The binder covers a patch of NADPH-dependent 7-cyano-7-deazaguanine reductase where strands expose a leucine, a proline and a phenylalanine. Around this hydrophobic surface lie a loop glutamate and a helix carrying an arginine and an aspartate.

Target sequence: MEKKKSPYDELQEDIRKIKLPEIEVWENKYQDRDYIVVLDVPEFTCICPKTGLPDFGVIRVEYSPDKVCIELKSFKLYIVAFRDVGIFHEHLVNRIMDDIVKAAKPKWIRVEGVINPRGGIQTTVVAEYKSGSKKK

Starting binder, a helical miniprotein of 73 residues: GAAYEIYFEKLRDFMRENFGLDDEDIAIFEELFPLTPRDARLMYQFFRRKRARYRRVFRRLKRRFRRLRRARR

The predicted pose of the binder on its target:
């Protein structure tokens, strides 16, 4: 059995080594209360590692700010960078969550990705994190 | 709506002219990768902007399409 080299092998990247624009933050001036920020990304695009074709979908980020809020221009540049990134949907949603947690350390965050169907299957992935919880 | 429907034909024409796909290949592509009209516009834009990349992508995908066509006979 011969392993076929495909044109999208060049697009497959180690998720841990992908370099993306930095997510910037600014001071939350309402630290005395709990509130929710929702960031909708209605035209999200990344690259399918198997086919090399773009995948289209929607990303929703919900978070409760602690000390800082996400700076929106930097977040947009971060999101747009995925247009050149070959990444599976499960890894994509978790990477976005991890990067936001690292940058903003929110009280909690939920990231949902709904990616348009491939071969008749639509994928929805949800990742969540709460400050102070143990992660394995 | 109706304004985005023209992008399906633009996309098909572009794939024929630039990636060497025939109508049966395109039918398989559309079956495997269903697009909304808006996503057809986006994919057309991606193919136009990165033509050389997607020529390489489709060189490999055509082999898969041709195998599927034979399996259906």
């Amino acid at each position: 059995m011969e392993k076929k080299k495909s044109p999208y092998d060049e697009l497959q990247e180690d998720i841990r080594k992908i370099k993306l624009p930095e997510i910037e933050v600014w001071e939350n001036k309402y630290q005395d209360r709990d509130y929710i920020v929702v960031l909708d990304v209605p035209e999200f695009t990344c690259i399918c590692p198997k086919t090399g074709l773009p995948d289209f979908g929607v990303i929703r980020v919900e978070y409760s700010p602690d000390k800082v809020c996400i700076e929106l221009k930097s977040f947009k540049l971060y999101i747009v960078a995925f247009r050149d990134v070959g990444i599976f949907h499960e890894h994509l949603v978790n990477r976005i969550m991890d990067d936001i947690v690292k940058a903003a350390k929110p009280k909690w965050i939920r990231v949902e990705g709904v990616i348009n169907p491939r071969g008749g299957i639509q994928t929805t992935v949800v990742a969540e994190y709460k400050s102070g919880s143990k992660k394995k | 709506g109706a304004a985005y429907e023209i992008y399906f034909e633009k996309l098909r024409d572009f794939m024929r002219e630039n990636f060497g796909l025939d109508d049966e290949d395109i039918a398989i592509f559309e079956e495997l990768f269903p697009l909304t009209p808006r996503d057809a516009r986006l994919m057309y834009q991606f193919f136009r902007r990165k033509r050389a990349r997607y020529r390489r992508v489709f060189r490999r995908l055509k082999r898969r399409f041709r195998r599927l066509r034979r399996a259906r006979r």

The binder meets the patch mainly through helices 3 and 4 and the loop before helix 3. Every structure and outcome here is a computed prediction, not a lab measurement.

The first design swaps binder phenylalanine 46 to asparagine, in helix 3. With this swap in place, the binder is predicted to bind far better than the start. Phe46 lies against target Thr45, Pro54 and Arg83, while asparagine keeps only Pro54. Binder Arg49 now rests on target Arg83 and replaces binder Lys50 in a salt bridge to target Asp84, and binder Arg53 reaches target Ile47. Removing the ring may let these arginines settle against the target. Asn46 is carried forward.

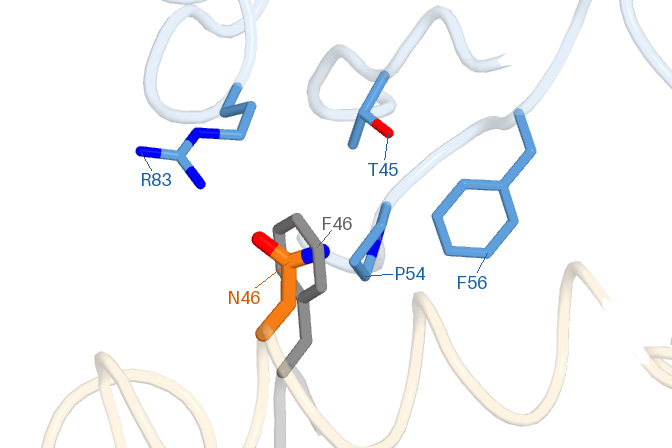
Phenylalanine 46 to asparagine, with the old side chain gray, the new one orange, and target Thr45, Pro54, Phe56 and Arg83 blue. Only one of the repeated predictions is pictured each time, with dashes for its possible hydrogen bonds; the text follows the consensus of the predictions, so the two can differ.

Next, binder asparagine 46 goes to arginine. Set against the best design so far, its predicted binding is far weaker. Arginine still touches target Pro54, but binder Arg41 and Leu42 lose target Glu43, even as binder Arg38 gains a salt bridge to it. A long cation near target Arg83 may push the helix out of position. Asn46 stays.

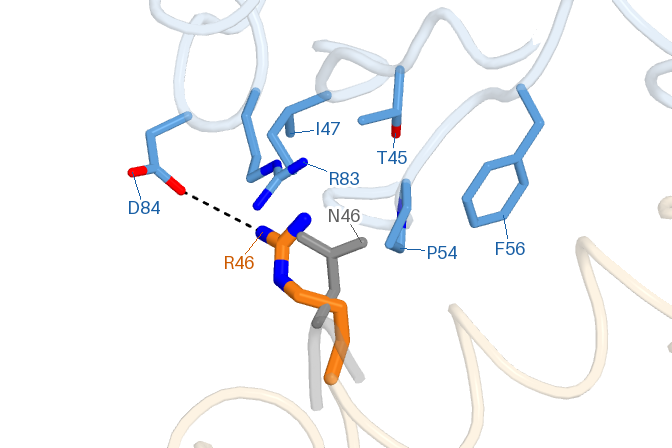
Asparagine 46 to arginine, near target Thr45, Pro54, Arg83 and Asp84.

Swap binder methionine 43 to valine, also in helix 3, and the design is expected to come out far behind. Met43 covers target Pro54 and Phe56. The variant cannot be placed reliably on the target, so there are no new contacts to read, though a short, branched side chain may simply fail to reach. Met43 stays.

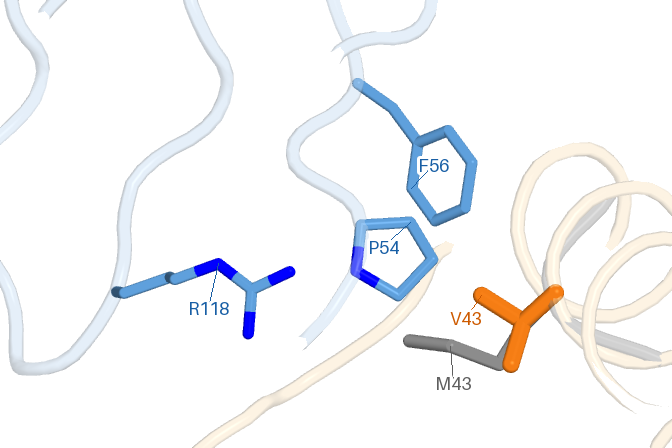
Methionine 43 to valine, with the variant laid onto the earlier pose beside target Pro54, Phe56 and Arg118.

With binder alanine 52 changed to glutamate in helix 4, modelled binding is about the same. Neither side chain holds a consistent contact with the target, which probably explains why the charge is tolerated. Binder Asn46 loses touch with target Pro54 at no evident cost. The swap is not kept.

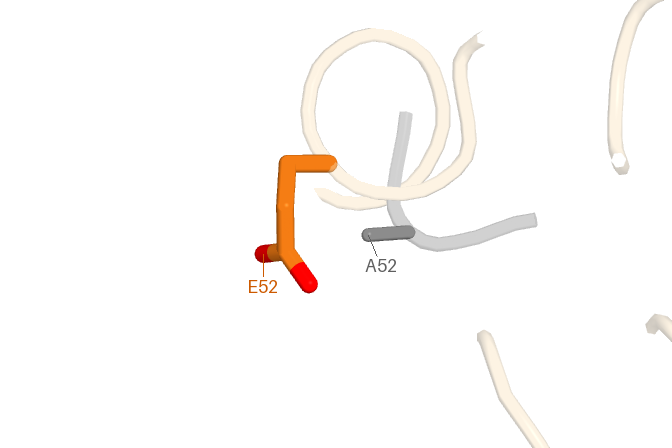
Alanine 52 to glutamate, with no target residue close enough to draw.

Back in helix 3, binder arginine 38 goes to histidine. Its predicted binding is hard to distinguish from that of the best design so far. Arginine leans on target Glu43 and hydrogen bonds to the backbone of target Pro42. Histidine also leans on Glu43 and hydrogen bonds to it instead, apparently an even trade. Arg38 stays.

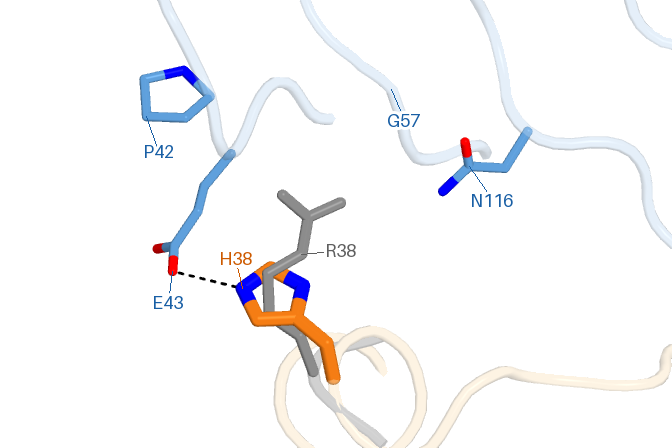
Arginine 38 to histidine, near target Pro42, Glu43, Gly57 and Asn116.

Change binder aspartate 39 to tyrosine, in helix 3, and the design is expected to come out ahead. Aspartate touches target Phe56, whereas tyrosine lies against both Phe56 and target Asn116. Binder Arg38 also gains a salt bridge to target Glu43. An aromatic ring likely suits the exposed phenylalanine better than a carboxylate, which is costly to shield from water. Tyr39 joins Asn46 in the best design so far.

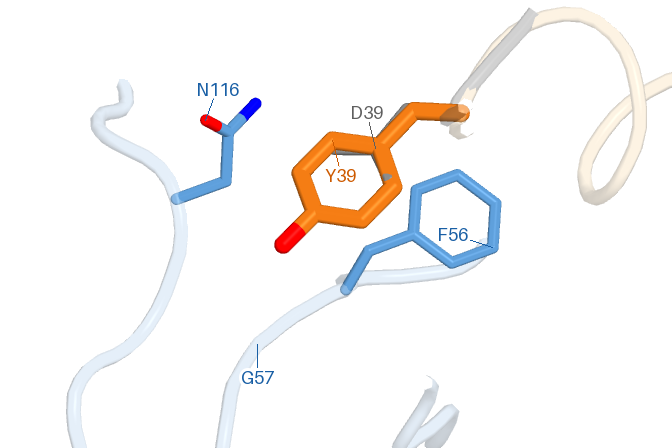
Aspartate 39 to tyrosine, near target Phe56, Gly57 and Asn116.

With binder asparagine 46 swapped to methionine, the design is predicted to bind worse. Methionine adds target Thr45 and Arg83 to the Pro54 contact, matching the original phenylalanine. However, binder Phe33 loses target Arg118, binder Met43 loses target Pro54, and binder Arg53 loses its salt bridge to target Asp84. Together with phenylalanine and arginine, this suggests that bulk here disturbs the surrounding interface. Asn46 stays.

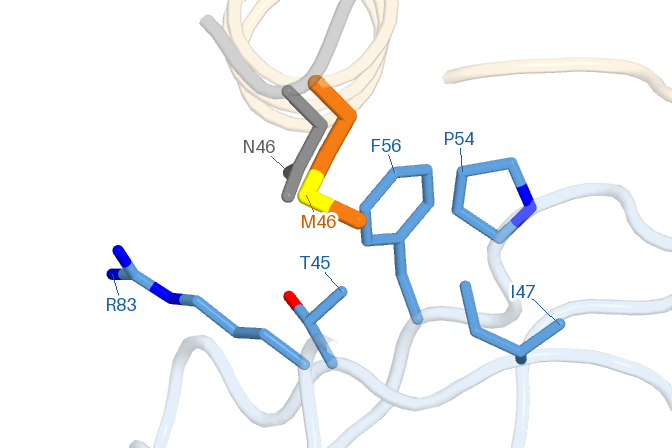
Asparagine 46 to methionine, near target Thr45, Ile47, Pro54 and Arg83.

Another design takes binder arginine 41 to histidine, in helix 3. Against the best design so far, its computed binding is weaker. Arginine forms a salt bridge with target Glu43, while the shorter, mostly neutral histidine finds no lasting partner. Losing positive charge near that glutamate may be the cost. Arg41 stays.

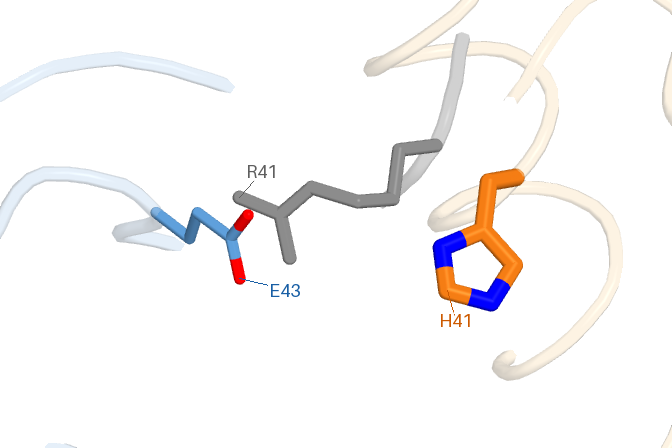
Arginine 41 to histidine, near target Glu43.

If binder leucine 42 goes to histidine, one step along the helix, the design is expected to fall far behind. Both residues touch target Glu43 and Phe56, so the contacts alone don't explain it. Possibly a polar ring covers Phe56 less well than a hydrophobic leucine does. Leu42 stays.

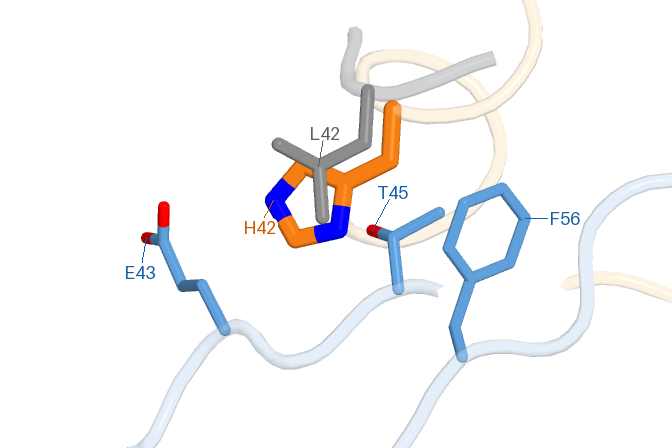
Leucine 42 to histidine, near target Glu43, Thr45 and Phe56.

With binder valine 57 swapped to glutamate in helix 4, predicted binding is far worse. Valine sits on target Gly52 and Leu53, and glutamate keeps only Gly52. The likely problem is that a charge replaces nonpolar cover for that leucine. Val57 stays.

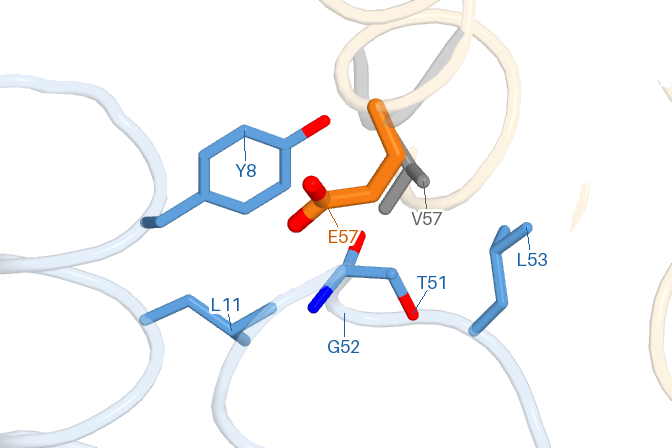
Valine 57 to glutamate, with the old binder laid onto the new pose near target Thr51, Gly52 and Leu53.

In the loop before helix 3, binder leucine 35 goes to isoleucine. Its modelled binding is inferior to that of the best design so far. Leucine rests on target Phe56, but isoleucine only grazes target Asn116. Binder Arg38 trades its salt bridge with target Glu43 for a backbone hydrogen bond, and new contacts from binder Phe29 and Phe47 evidently don't compensate. Since these side chains are isomers, shape seems to matter. Leu35 stays.

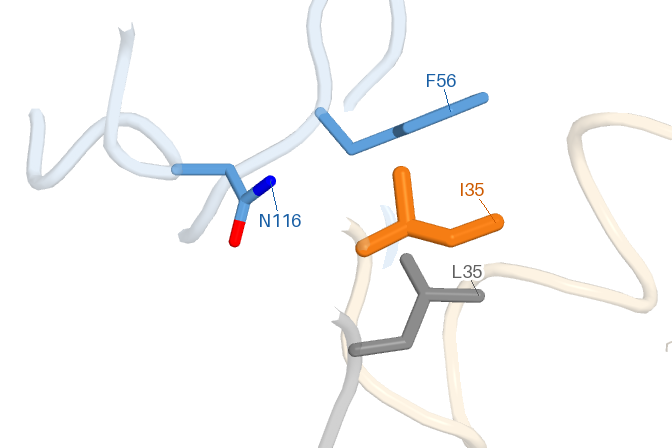
Leucine 35 to isoleucine, near target Phe56 and Asn116.

Swap binder methionine 43 to tryptophan and the design is expected to trail the best design so far. Tryptophan keeps target Pro54 and Phe56 and adds Leu53, but binder Leu35 comes off Phe56. Taken with valine, this suggests a site that needs reach without much bulk. Met43 stays.

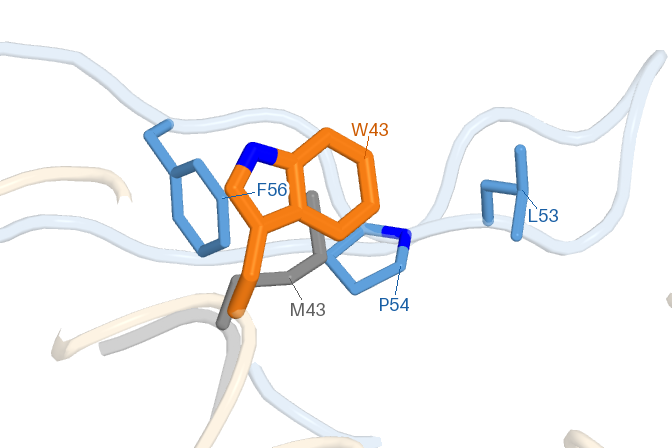
Methionine 43 to tryptophan, with the old binder laid onto the new pose near target Leu53, Pro54 and Phe56.

With binder arginine 60 changed to aspartate in helix 4, predicted binding is about the same. Arginine only brushes target Thr51 and Gly52, and aspartate touches target Pro7 instead. Tolerance of a charge reversal suggests a peripheral position. The swap is not kept.

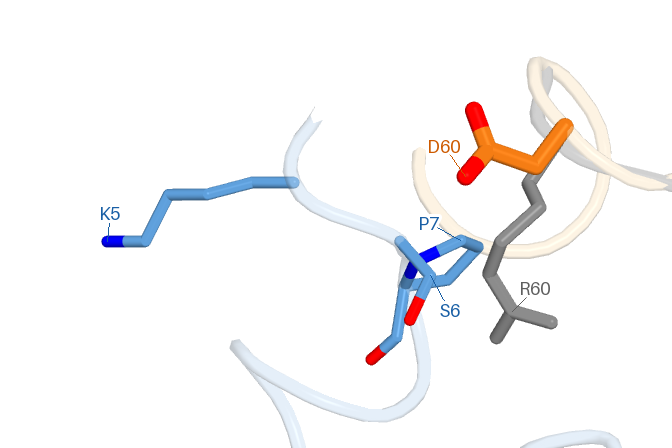
Arginine 60 to aspartate, with the old binder laid onto the new pose near target Lys5, Ser6 and Pro7.

Now binder arginine 49 goes to lysine, in helix 3. Set against the best design so far, its computed binding is far weaker. Arginine lies against target Arg83, despite their like charges, and pairs with target Asp84. Lysine holds neither, although binder Lys50 picks up the salt bridge. Arginine's flat guanidinium group can stack on another arginine while bonding to a carboxylate, which may be why charge alone is not enough. Arg49 stays.

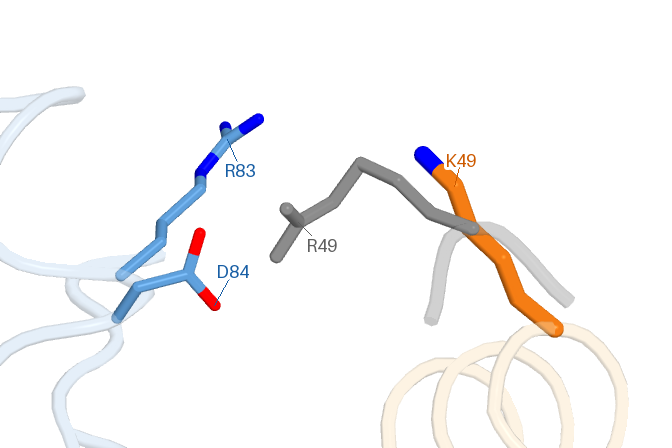
Arginine 49 to lysine, near target Arg83 and Asp84.

If binder arginine 41 goes to lysine, the design is expected to come out roughly level. Lysine loses the salt bridge to target Glu43 and makes no stable contact, just like histidine. The lost bridge therefore cannot by itself explain the histidine result, and a positive charge nearby may suffice. Arg41 stays.

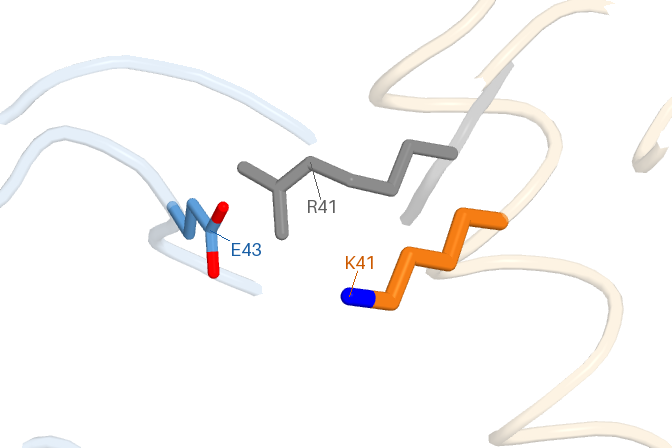
Arginine 41 to lysine, near target Glu43.

With binder tyrosine 54 swapped to isoleucine in helix 4, the design is predicted to bind far worse. Tyrosine covers target Leu53 and Pro54, which isoleucine hardly reaches. Binder Arg49 leaves target Arg83, and both it and binder Arg53 lose their salt bridges to target Asp84, with Arg53 bonding to the backbone of target Gly52 instead. The ring may both cover the patch and help position these arginines. Tyr54 stays.

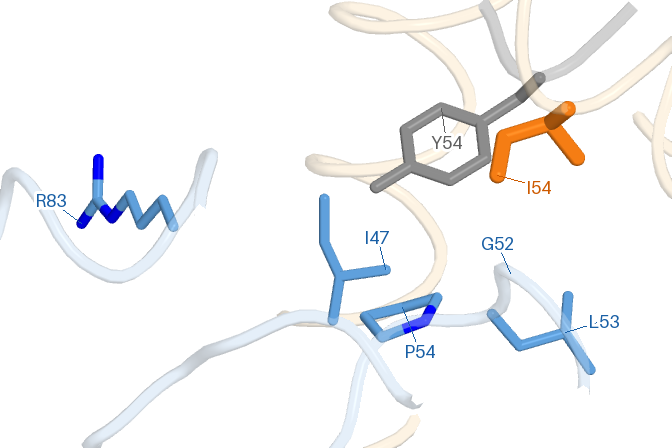
Tyrosine 54 to isoleucine, near target Gly52, Leu53, Pro54 and Arg83.

The best design overall carries phenylalanine 46 to asparagine and aspartate 39 to tyrosine. It is predicted to bind far better than the start, with a confidently modelled interface.

Final sequence: GAAYEIYFEKLRDFMRENFGLDDEDIAIFEELFPLTPRYARLMYQNFRRKRARYRRVFRRLKRRFRRLRRARR

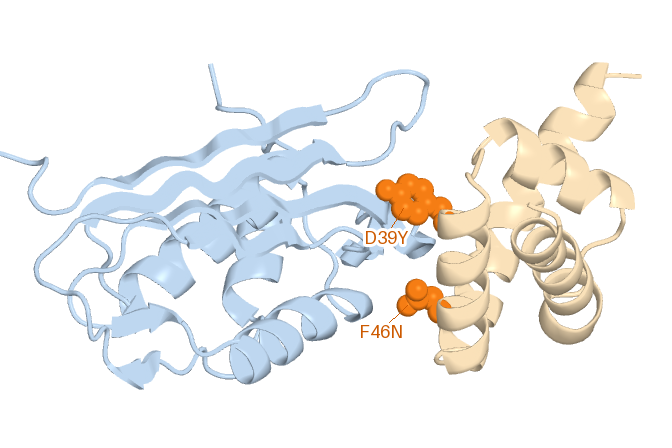
The final complex, with the target pale blue, the binder pale orange, and the changed side chains, Tyr39 and Asn46, as orange spheres.

For this target, the predictions favor well-fitted hydrophobic cover over its Leu53, Pro54 and Phe56. On the binder, that means leucines at 35 and 42, tyrosine at 39 and a flexible methionine at 43 around target Phe56. Binder Tyr54 and Val57 cover target Leu53, alongside the binder's unvaried Phe33, Phe47, Phe58 and Leu61.

At the rim, they favor a compact asparagine at binder position 46, arginine at 49 facing target Arg83 and Asp84, and a positive residue at 41 near target Glu43. Binder positions 38, 52 and 60 each tolerate the one swap tried. The predictions argue against bulk at 46, polar or charged replacements at 42 and 57, beta-branched residues at 35, 43 and 54, and tryptophan at 43.